Nanobody design against a Shinella phage tail assembly protein

Target, a phage tail assembly protein from Shinella (possibly one domain of it): MATETIAFSRKVEYGDQTFTAITLREMEAGDYFDAAALVRENASRAELEAQVAAICADVPFALIRKLRPADIVKVSRWYDRQWEGEKSEGDGDDVEDPSTAGAAGQPS

Starting nanobody, numbered sequentially along the chain: EVQLVESGGGLVQAGESLRLSCAASGSLSGLITIGWYRQPPGKQREGVAAISGAGGTIYAESVKGRFAISKANAKNTVYLQMNSLRPEDTAVYYCKVILDRGSYWGQGTQVTVSS

Predicted structure:
Amino acid sequence: MATETIAFSRKVEYGDQTFTAITLREMEAGDYFDAAALVRENASRAELEAQVAAICADVPFALIRKLRPADIVKVSRWYDRQWEGEKSEGDGDDVEDPSTAGAAGQPS
Amino acid sequence: EVQLVESGGGLVQAGESLRLSCAASGSLSGLITIGWYRQPPGKQREGVAAISGAGGTIYAESVKGRFAISKANAKNTVYLQMNSLRPEDTAVYYCKVILDRGSYWGQGTQVTVSS
């Protein structure tokens, strides 16, 4: 299955449109690089994920920024699955363990 | 804070190999991804390869099979092995690190591939 639909927990208004879901196509390398190039010095993981999702859903980035936290979590899960090299069929993977290298060290 | 130093660029002949390094000085706590981008002469910067904190990789189609990205966790260094180089690979190569608290670009290293 090449797409995944995320239904929002509540509708979202953007401009003169109302959205109740987004449909995300599988991330391609170009989508990642385009998104990552847009991420600037105050970038966060959530911003990167949202940029990729906006591209893959063909919606404005600002729309993704309006989602409720529960829906952002769904986007984040979709994003993580894109890096496993597989479709979202869930191939039982377990990426990372001390997940994401943590923020344990002193930042500076 | 975090400084990125690319190295390994140079002038080579088509068909040869180079290995680029991107070494971070400072903490990479919260690492999300490290990527290589390149800017060919007179063209816009384009993505080449990326590796996530969990080790997943992505390659631009034009380099797949020829380039390999890897990470040395103990050294906070990311490598780009570039094999079977072509004149079209000529560019300034930049490293970009995305952390959970911000992102950083290196200053770039020149790679020139002559025919």

All structures and effects come from computing and comparing modelled interfaces, and none is measured.

1. If the binder is edited by p.Ile98Leu, it is predicted to bind the target about as strongly. In CDR3, Ile98 rests against target Ala36, Val39 and Leu48, whereas leucine keeps only Leu48. The binder shifts, losing two CDR3 hydrogen bonds while its Ala50 meets target Trp83, which may partly compensate. The starting design remains the parent.

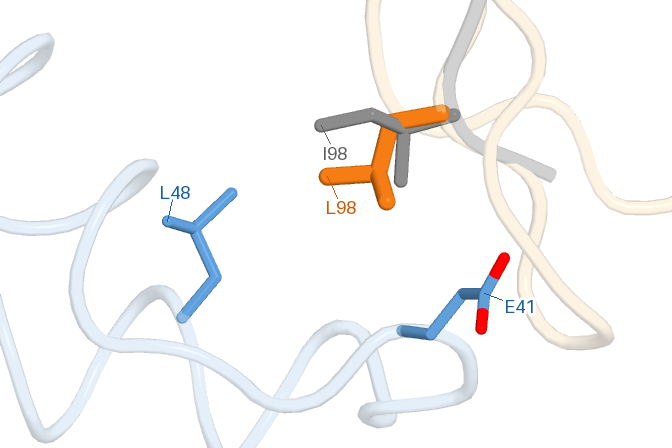
Replacement p.Ile98Leu near target Glu41 and Leu48, with the old side chain gray, the new one orange and target residues blue. Dashes in these pictures mark polar contacts in a single prediction; the discussion ignores those that don't recur across predictions.

2. The replacement p.Ser103Arg probably makes little difference to predicted binding. CDR3 Ser103 hydrogen-bonds to the backbone of target Arg40 and Glu41. In a shifted pose, arginine instead reaches the backbone of target Ala36 and lies against Glu41. The exchange seems roughly even, and the parent stays.

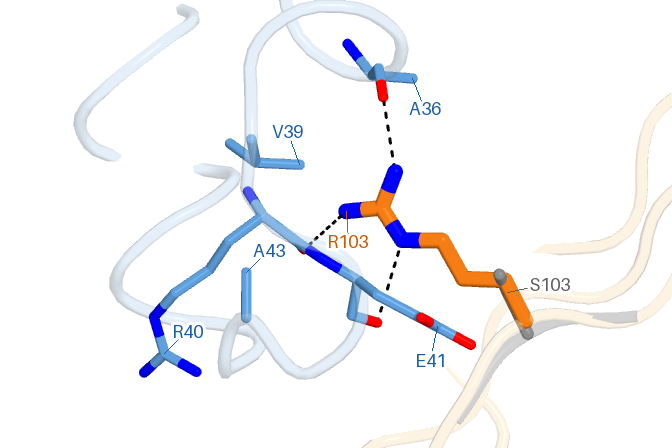
Replacement p.Ser103Arg with target Ala36, Arg40 and Glu41.

3. With p.Ser52Leu/p.Ile98Leu, the modelled binder appears to bind far less tightly. In the parent, CDR2 Ser52 touches target Trp83 and binder Ile98 covers a hydrophobic patch, but the variant cannot be placed reliably. Since Leu98 alone is tolerated, suspicion falls on the bulkier Leu52 or on the combination.

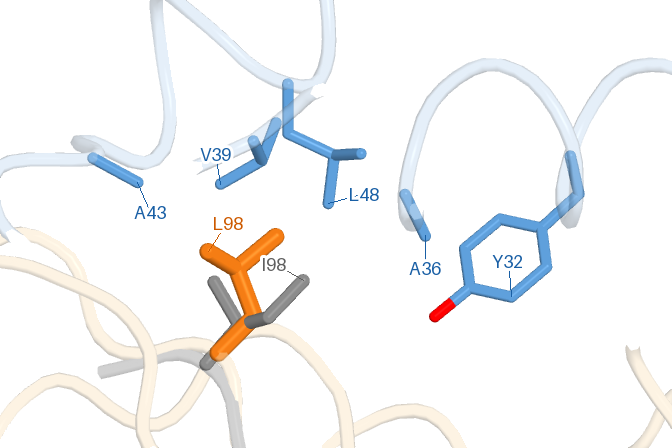
Replacement p.Ile98Leu with target Ala36, Val39 and Leu48.

4. Edited by p.Gly55Lys/p.Ser103Ala, the binder is expected to bind much more strongly. CDR2 Gly55 has no stable partner, while lysine forms a salt bridge with target Asp80 and lies along Trp83, suiting both its charged tip and its hydrocarbon stem. Binder Ala103 settles against target Arg40 with a backbone hydrogen bond. The pose moves, and binder Ser52 gains a hydrogen bond to target Tyr32. This round cannot divide the credit, and both replacements enter the new parent.

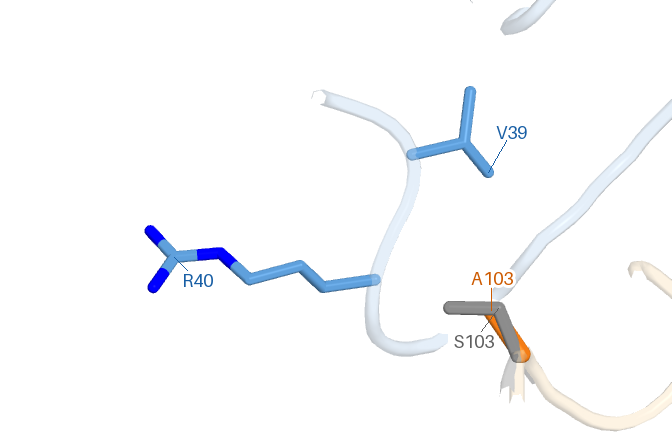
Replacement p.Ser103Ala with target Val39 and Arg40.

5. The set p.Thr57Pro/p.Ile58Val/p.Tyr59Phe is predicted to impair binding greatly. CDR2 positions 57 and 59 both lose their hydroxyls and their contact with target Asp91. The shorter Val58 keeps target Ala29 and Trp83 but no longer reaches Tyr32 or Phe33. Any of these losses could matter, as could proline's constraint on the backbone.

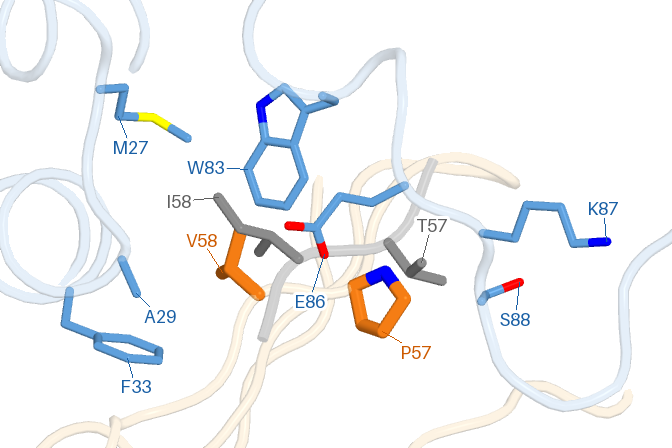
Replacements p.Thr57Pro/p.Ile58Val with target Ala29, Phe33, Trp83 and Ser88.

6. With p.Ala50Pro/p.Ser52Ala/p.Thr57Tyr, the binder appears in prediction to bind far less tightly. No dependable pose emerges, so the cause is uncertain. Alanine removes the Ser52 hydroxyl available to target Tyr32, tyrosine adds bulk where Thr57 meets target Asp91, and proline may distort the strand leading into CDR2.

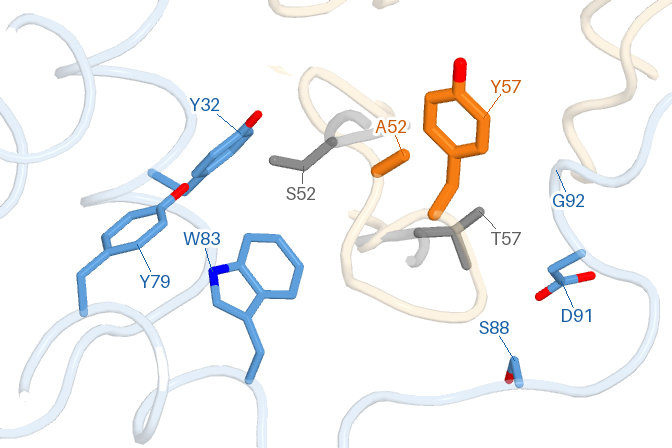
Replacements p.Ser52Ala/p.Thr57Tyr with target Tyr32, Trp83 and Asp91.

7. If the parent receives p.Asp100Asn, it is expected to bind about as strongly. Either CDR3 side chain only grazes target Ala43, so the negative charge seems to count for little here. The replacement is not kept.

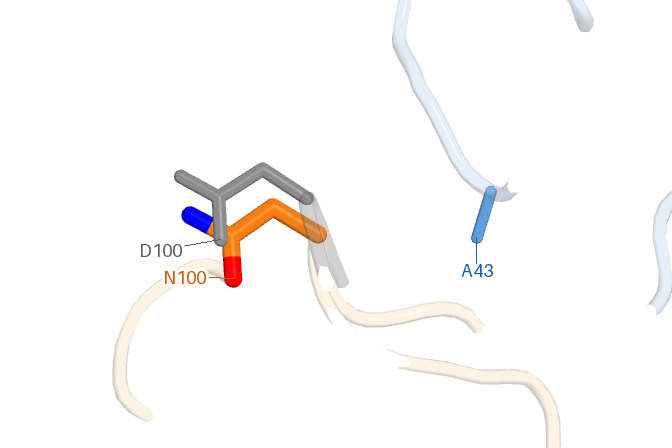
Replacement p.Asp100Asn with target Ala43.

8. The pair p.Thr33Val/p.Ile98Leu sharply impairs computed binding. In the parent, CDR1 Thr33 hydrogen-bonds to target Tyr32, and binder Ile98 touches target Ala36 and Val39. The variant's placement is uncertain. Valine matches threonine's shape but lacks its hydroxyl, a plausible cause given that an earlier parent tolerates Leu98.

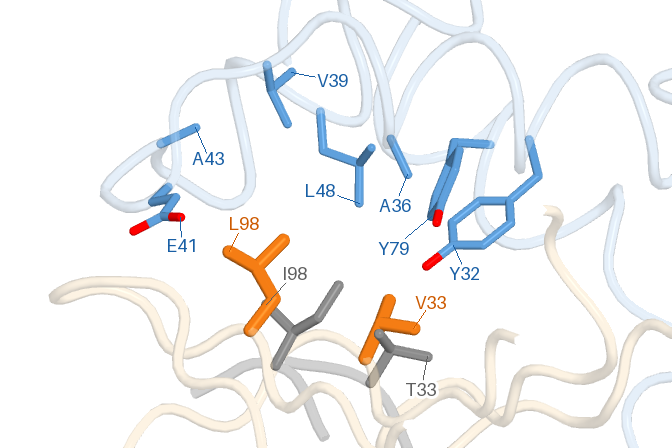
Replacements p.Thr33Val/p.Ile98Leu with target Tyr32, Ala36 and Val39.

9. With p.Lys96Arg, the modelled binder appears to bind more tightly. At the base of CDR3, lysine hydrogen-bonds to the backbone of target Ala36, Ala37 and Val39. Arginine keeps the bonds to Ala36 and Val39, and a shift brings binder Ala50 against target Tyr32. Its broad guanidinium group may suit these carbonyls better, though the contacts alone do not explain the gain. This becomes the parent.

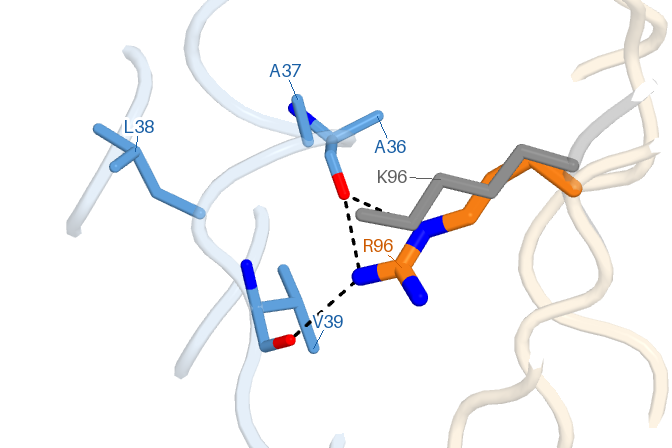
Replacement p.Lys96Arg with target Ala36, Ala37 and Val39.

10. Edited by p.Ala50Glu/p.Arg101Leu, the binder is predicted to bind much less strongly. Binder Ala50 fits against target Tyr32 and Phe33. Glutamate gives up Phe33 and hydrogen-bonds to Tyr32, while binder Thr33 and Ser52 lose their own bonds to that tyrosine. CDR3 position 101 only brushes target Glu41 before and after, so disruption around the tyrosine is the likelier cause.

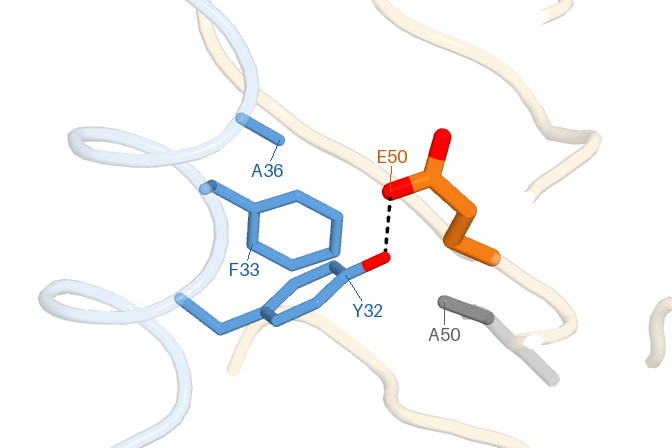
Replacement p.Ala50Glu with target Tyr32, Phe33 and Ala36.

11. The set p.Thr33Ser/p.Leu99Ile/p.Asp100Phe is predicted to improve binding. Binder Ser33 preserves the hydrogen bond to target Tyr32, position 99 stays marginal, and Phe100 gains contact with target Ser44. As the pose adjusts, binder Ile51 meets target Gly92 and binder Tyr59 hydrogen-bonds to target Asp91. No single replacement can claim the gain, and all three pass into the parent.

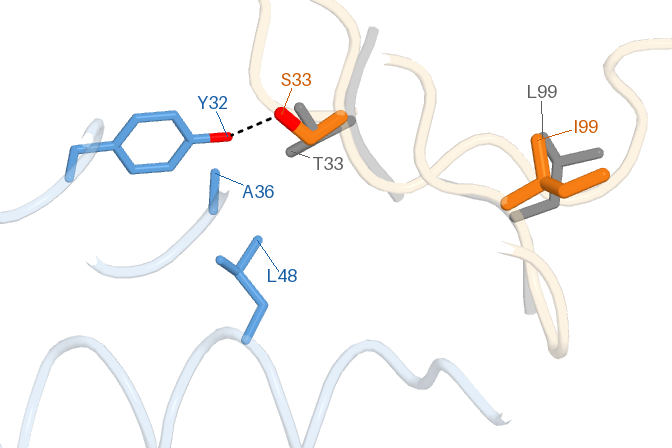
Replacements p.Thr33Ser/p.Leu99Ile with target Tyr32, Ala36 and Leu48.

12. With p.Phe100Leu, the modelled binder appears to bind about as tightly. Leucine gives up the contact with target Ser44 and only skims Ala43, suggesting that the aromatic ring is not essential to the previous gain. The parent keeps Phe100.

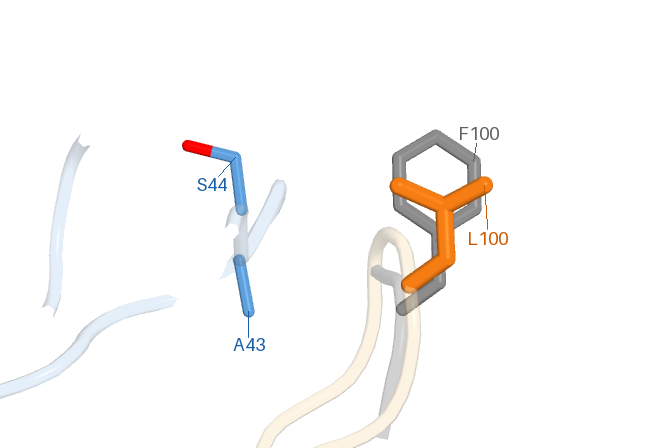
Replacement p.Phe100Leu with target Ala43 and Ser44.

13. If the parent receives p.Thr57Asn/p.Arg96Leu, it is expected to bind far less strongly. Binder Asn57 gains a hydrogen bond to the backbone of target Gly90, where threonine makes only glancing contacts nearby. Binder Leu96 touches target Ala36, but its side chain cannot replace arginine's bonds to the backbone of Ala36, Ala37 and Val39. That loss plausibly dominates, although binder Tyr37 and Tyr59 also lose hydrogen bonds.

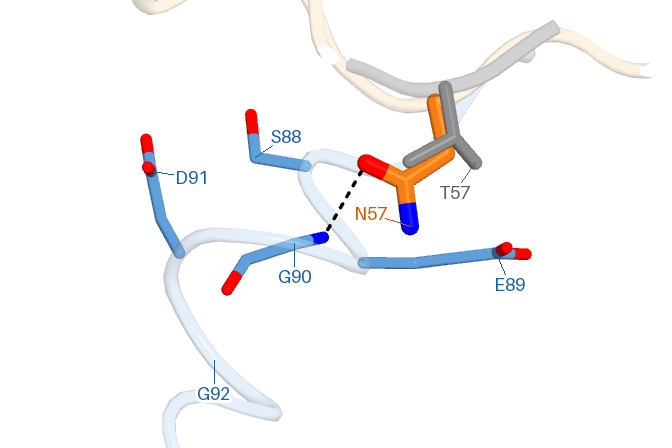
Replacement p.Thr57Asn with target Gly90, Asp91 and Gly92.

14. The pair p.Ile58Phe/p.Ala103Thr severely impairs predicted binding. In the parent, Ile58 nestles among target Ala29, Tyr32, Phe33 and Trp83, and binder Ala103 sits against target Val39. Both replacements add bulk and may crowd these sites, but there is no trustworthy pose to confirm it.

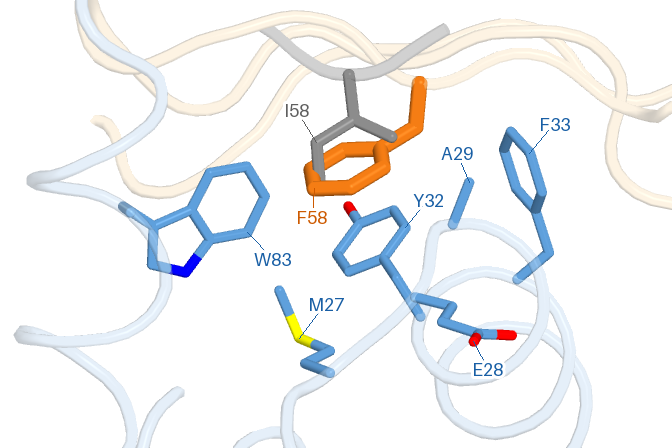
Replacement p.Ile58Phe with target Ala29, Tyr32, Phe33 and Trp83.

15. With p.Ser33Lys/p.Ser52Arg/p.Arg96Pro, the binder appears in prediction to bind far less tightly. Both parent serines hydrogen-bond to target Tyr32, and Ser52 also bonds to target Tyr79. Long cationic side chains may not fit there, and proline cannot donate Arg96's bonds to the target backbone. The variant's own contacts cannot be assigned reliably.

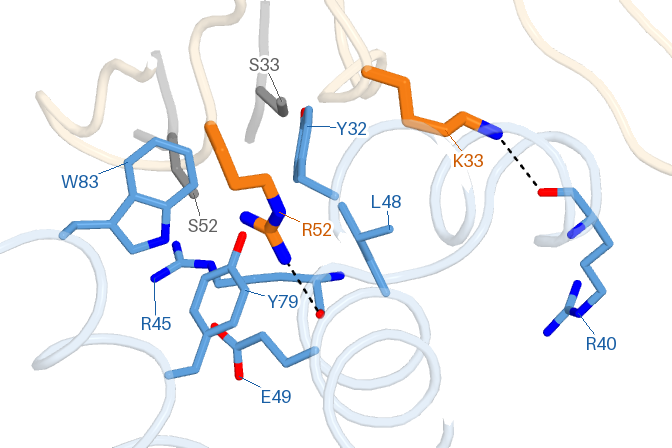
Replacements p.Ser33Lys/p.Ser52Arg with target Tyr32, Tyr79 and Trp83.

16. Edited by p.Tyr59Met/p.Ile99Glu, the binder is predicted to bind much less strongly. Methionine loses Tyr59's hydrogen bond and packing with target Asp91, and binder Ile51 leaves target Gly92. Position 99 goes from a faint contact with target Ala43 to no stable partner. Release of the target loop is a plausible cause, though the new charge could also disturb CDR3.

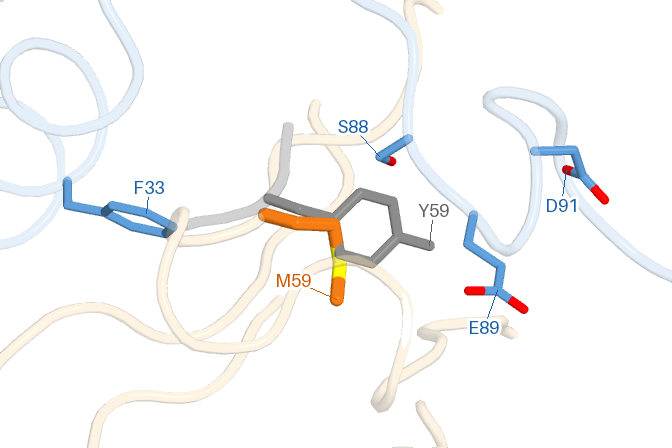
Replacement p.Tyr59Met with target Phe33 and Asp91.

17. The pair p.Gly56Phe/p.Ile99Trp is expected to impair binding greatly. In CDR2, Phe56 lies against target Trp83, which glycine hardly reaches, but binder Lys55 loses both that tryptophan and its salt bridge to target Asp80. Position 99 remains peripheral. The new phenyl ring may therefore displace a more valuable neighbour.

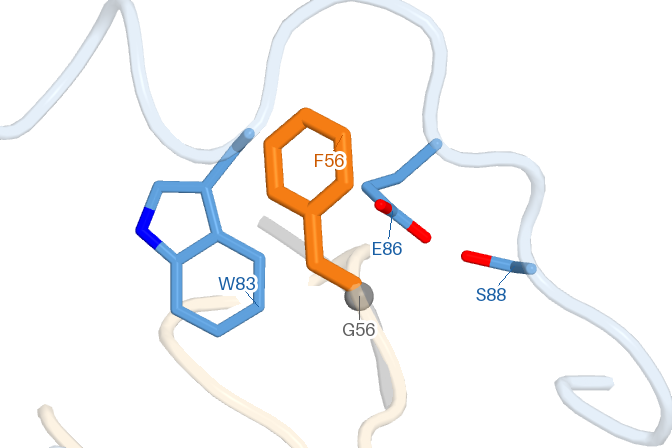
Replacement p.Gly56Phe with target Trp83, Glu86 and Ser88.

18. With p.Ser52Leu/p.Arg101Asp, the modelled binder appears to bind far less tightly. Leucine still touches target Tyr32 and Trp83 but forfeits serine's hydrogen bonds to target Tyr32 and Tyr79. Position 101 loses its backbone bond to target Ala43, and the shifted binder's Tyr59 leaves target Asp91. Leu52 is again a suspect, as in round 3, without being isolated.

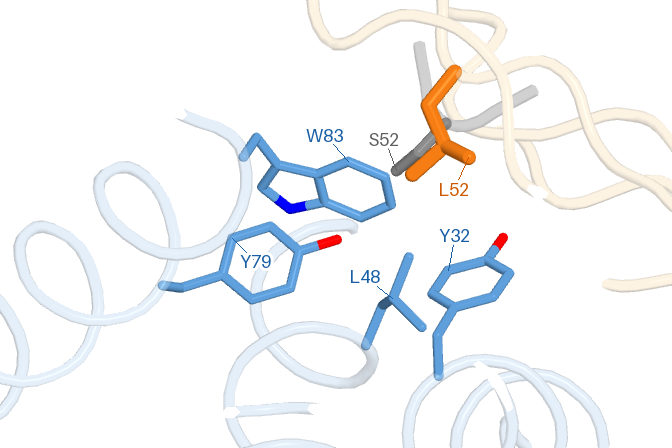
Replacement p.Ser52Leu with target Tyr32, Tyr79 and Trp83.

19. If the parent receives p.Ala103Ser, it is predicted to bind much less strongly. Alanine rests against target Val39, and restoring the original serine leaves no reliable pose. A hydroxyl may be costly at this now nonpolar contact. This supports a role for Ala103 in the present parent, although serine and arginine perform alike in the starting design.

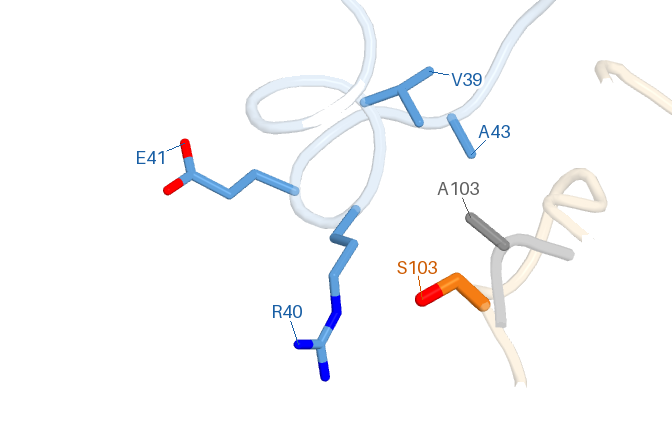
Replacement p.Ala103Ser with target Val39, Arg40 and Glu41.

The best design is the parent from round 11, carrying p.Thr33Ser/p.Gly55Lys/p.Lys96Arg/p.Leu99Ile/p.Asp100Phe/p.Ser103Ala. Its interface is confidently modelled, and it is predicted to bind far more strongly than the start.

Final sequence: EVQLVESGGGLVQAGESLRLSCAASGSLSGLISIGWYRQPPGKQREGVAAISGAKGTIYAESVKGRFAISKANAKNTVYLQMNSLRPEDTAVYYCRVIIFRGAYWGQGTQVTVSS

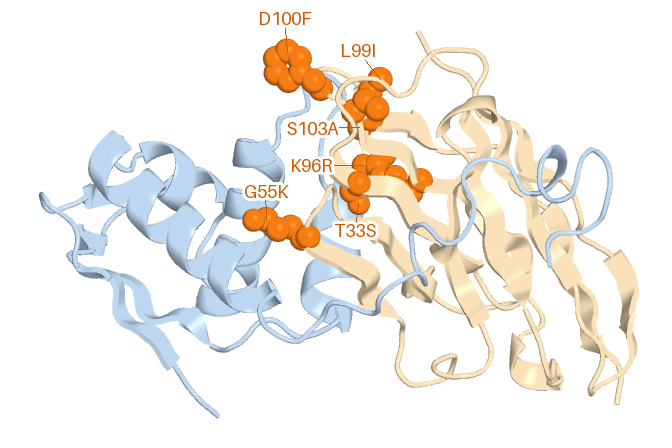
The whole final complex, with the target pale blue, the binder pale orange and side chains that differ from the start as orange spheres.

Around target Tyr32, Phe33, Tyr79 and Trp83, the predictions favor a close fit: small hydroxyl-bearing side chains at binder positions 33 and 52, alanine at 50 and isoleucine at 58. Beside this aromatic patch, they favor binder Lys55 paired with target Asp80, a glycine at 56 that leaves it room, and binder Tyr59 bonded to target Asp91.

Along target Ala36 to Val39, the predictions favor arginine at binder position 96 to bond to the backbone, an aliphatic side chain at 98 and alanine at 103. Position 100 is more permissive. The preferences at 96 and 103 rest on single replacements, while most others are inferred from combined ones. The predictions argue against bulk or charge near target Tyr32, against removing hydrogen-bond donors at binder positions 33, 52, 59 and 96, and against gaining a contact at the expense of an established neighbour.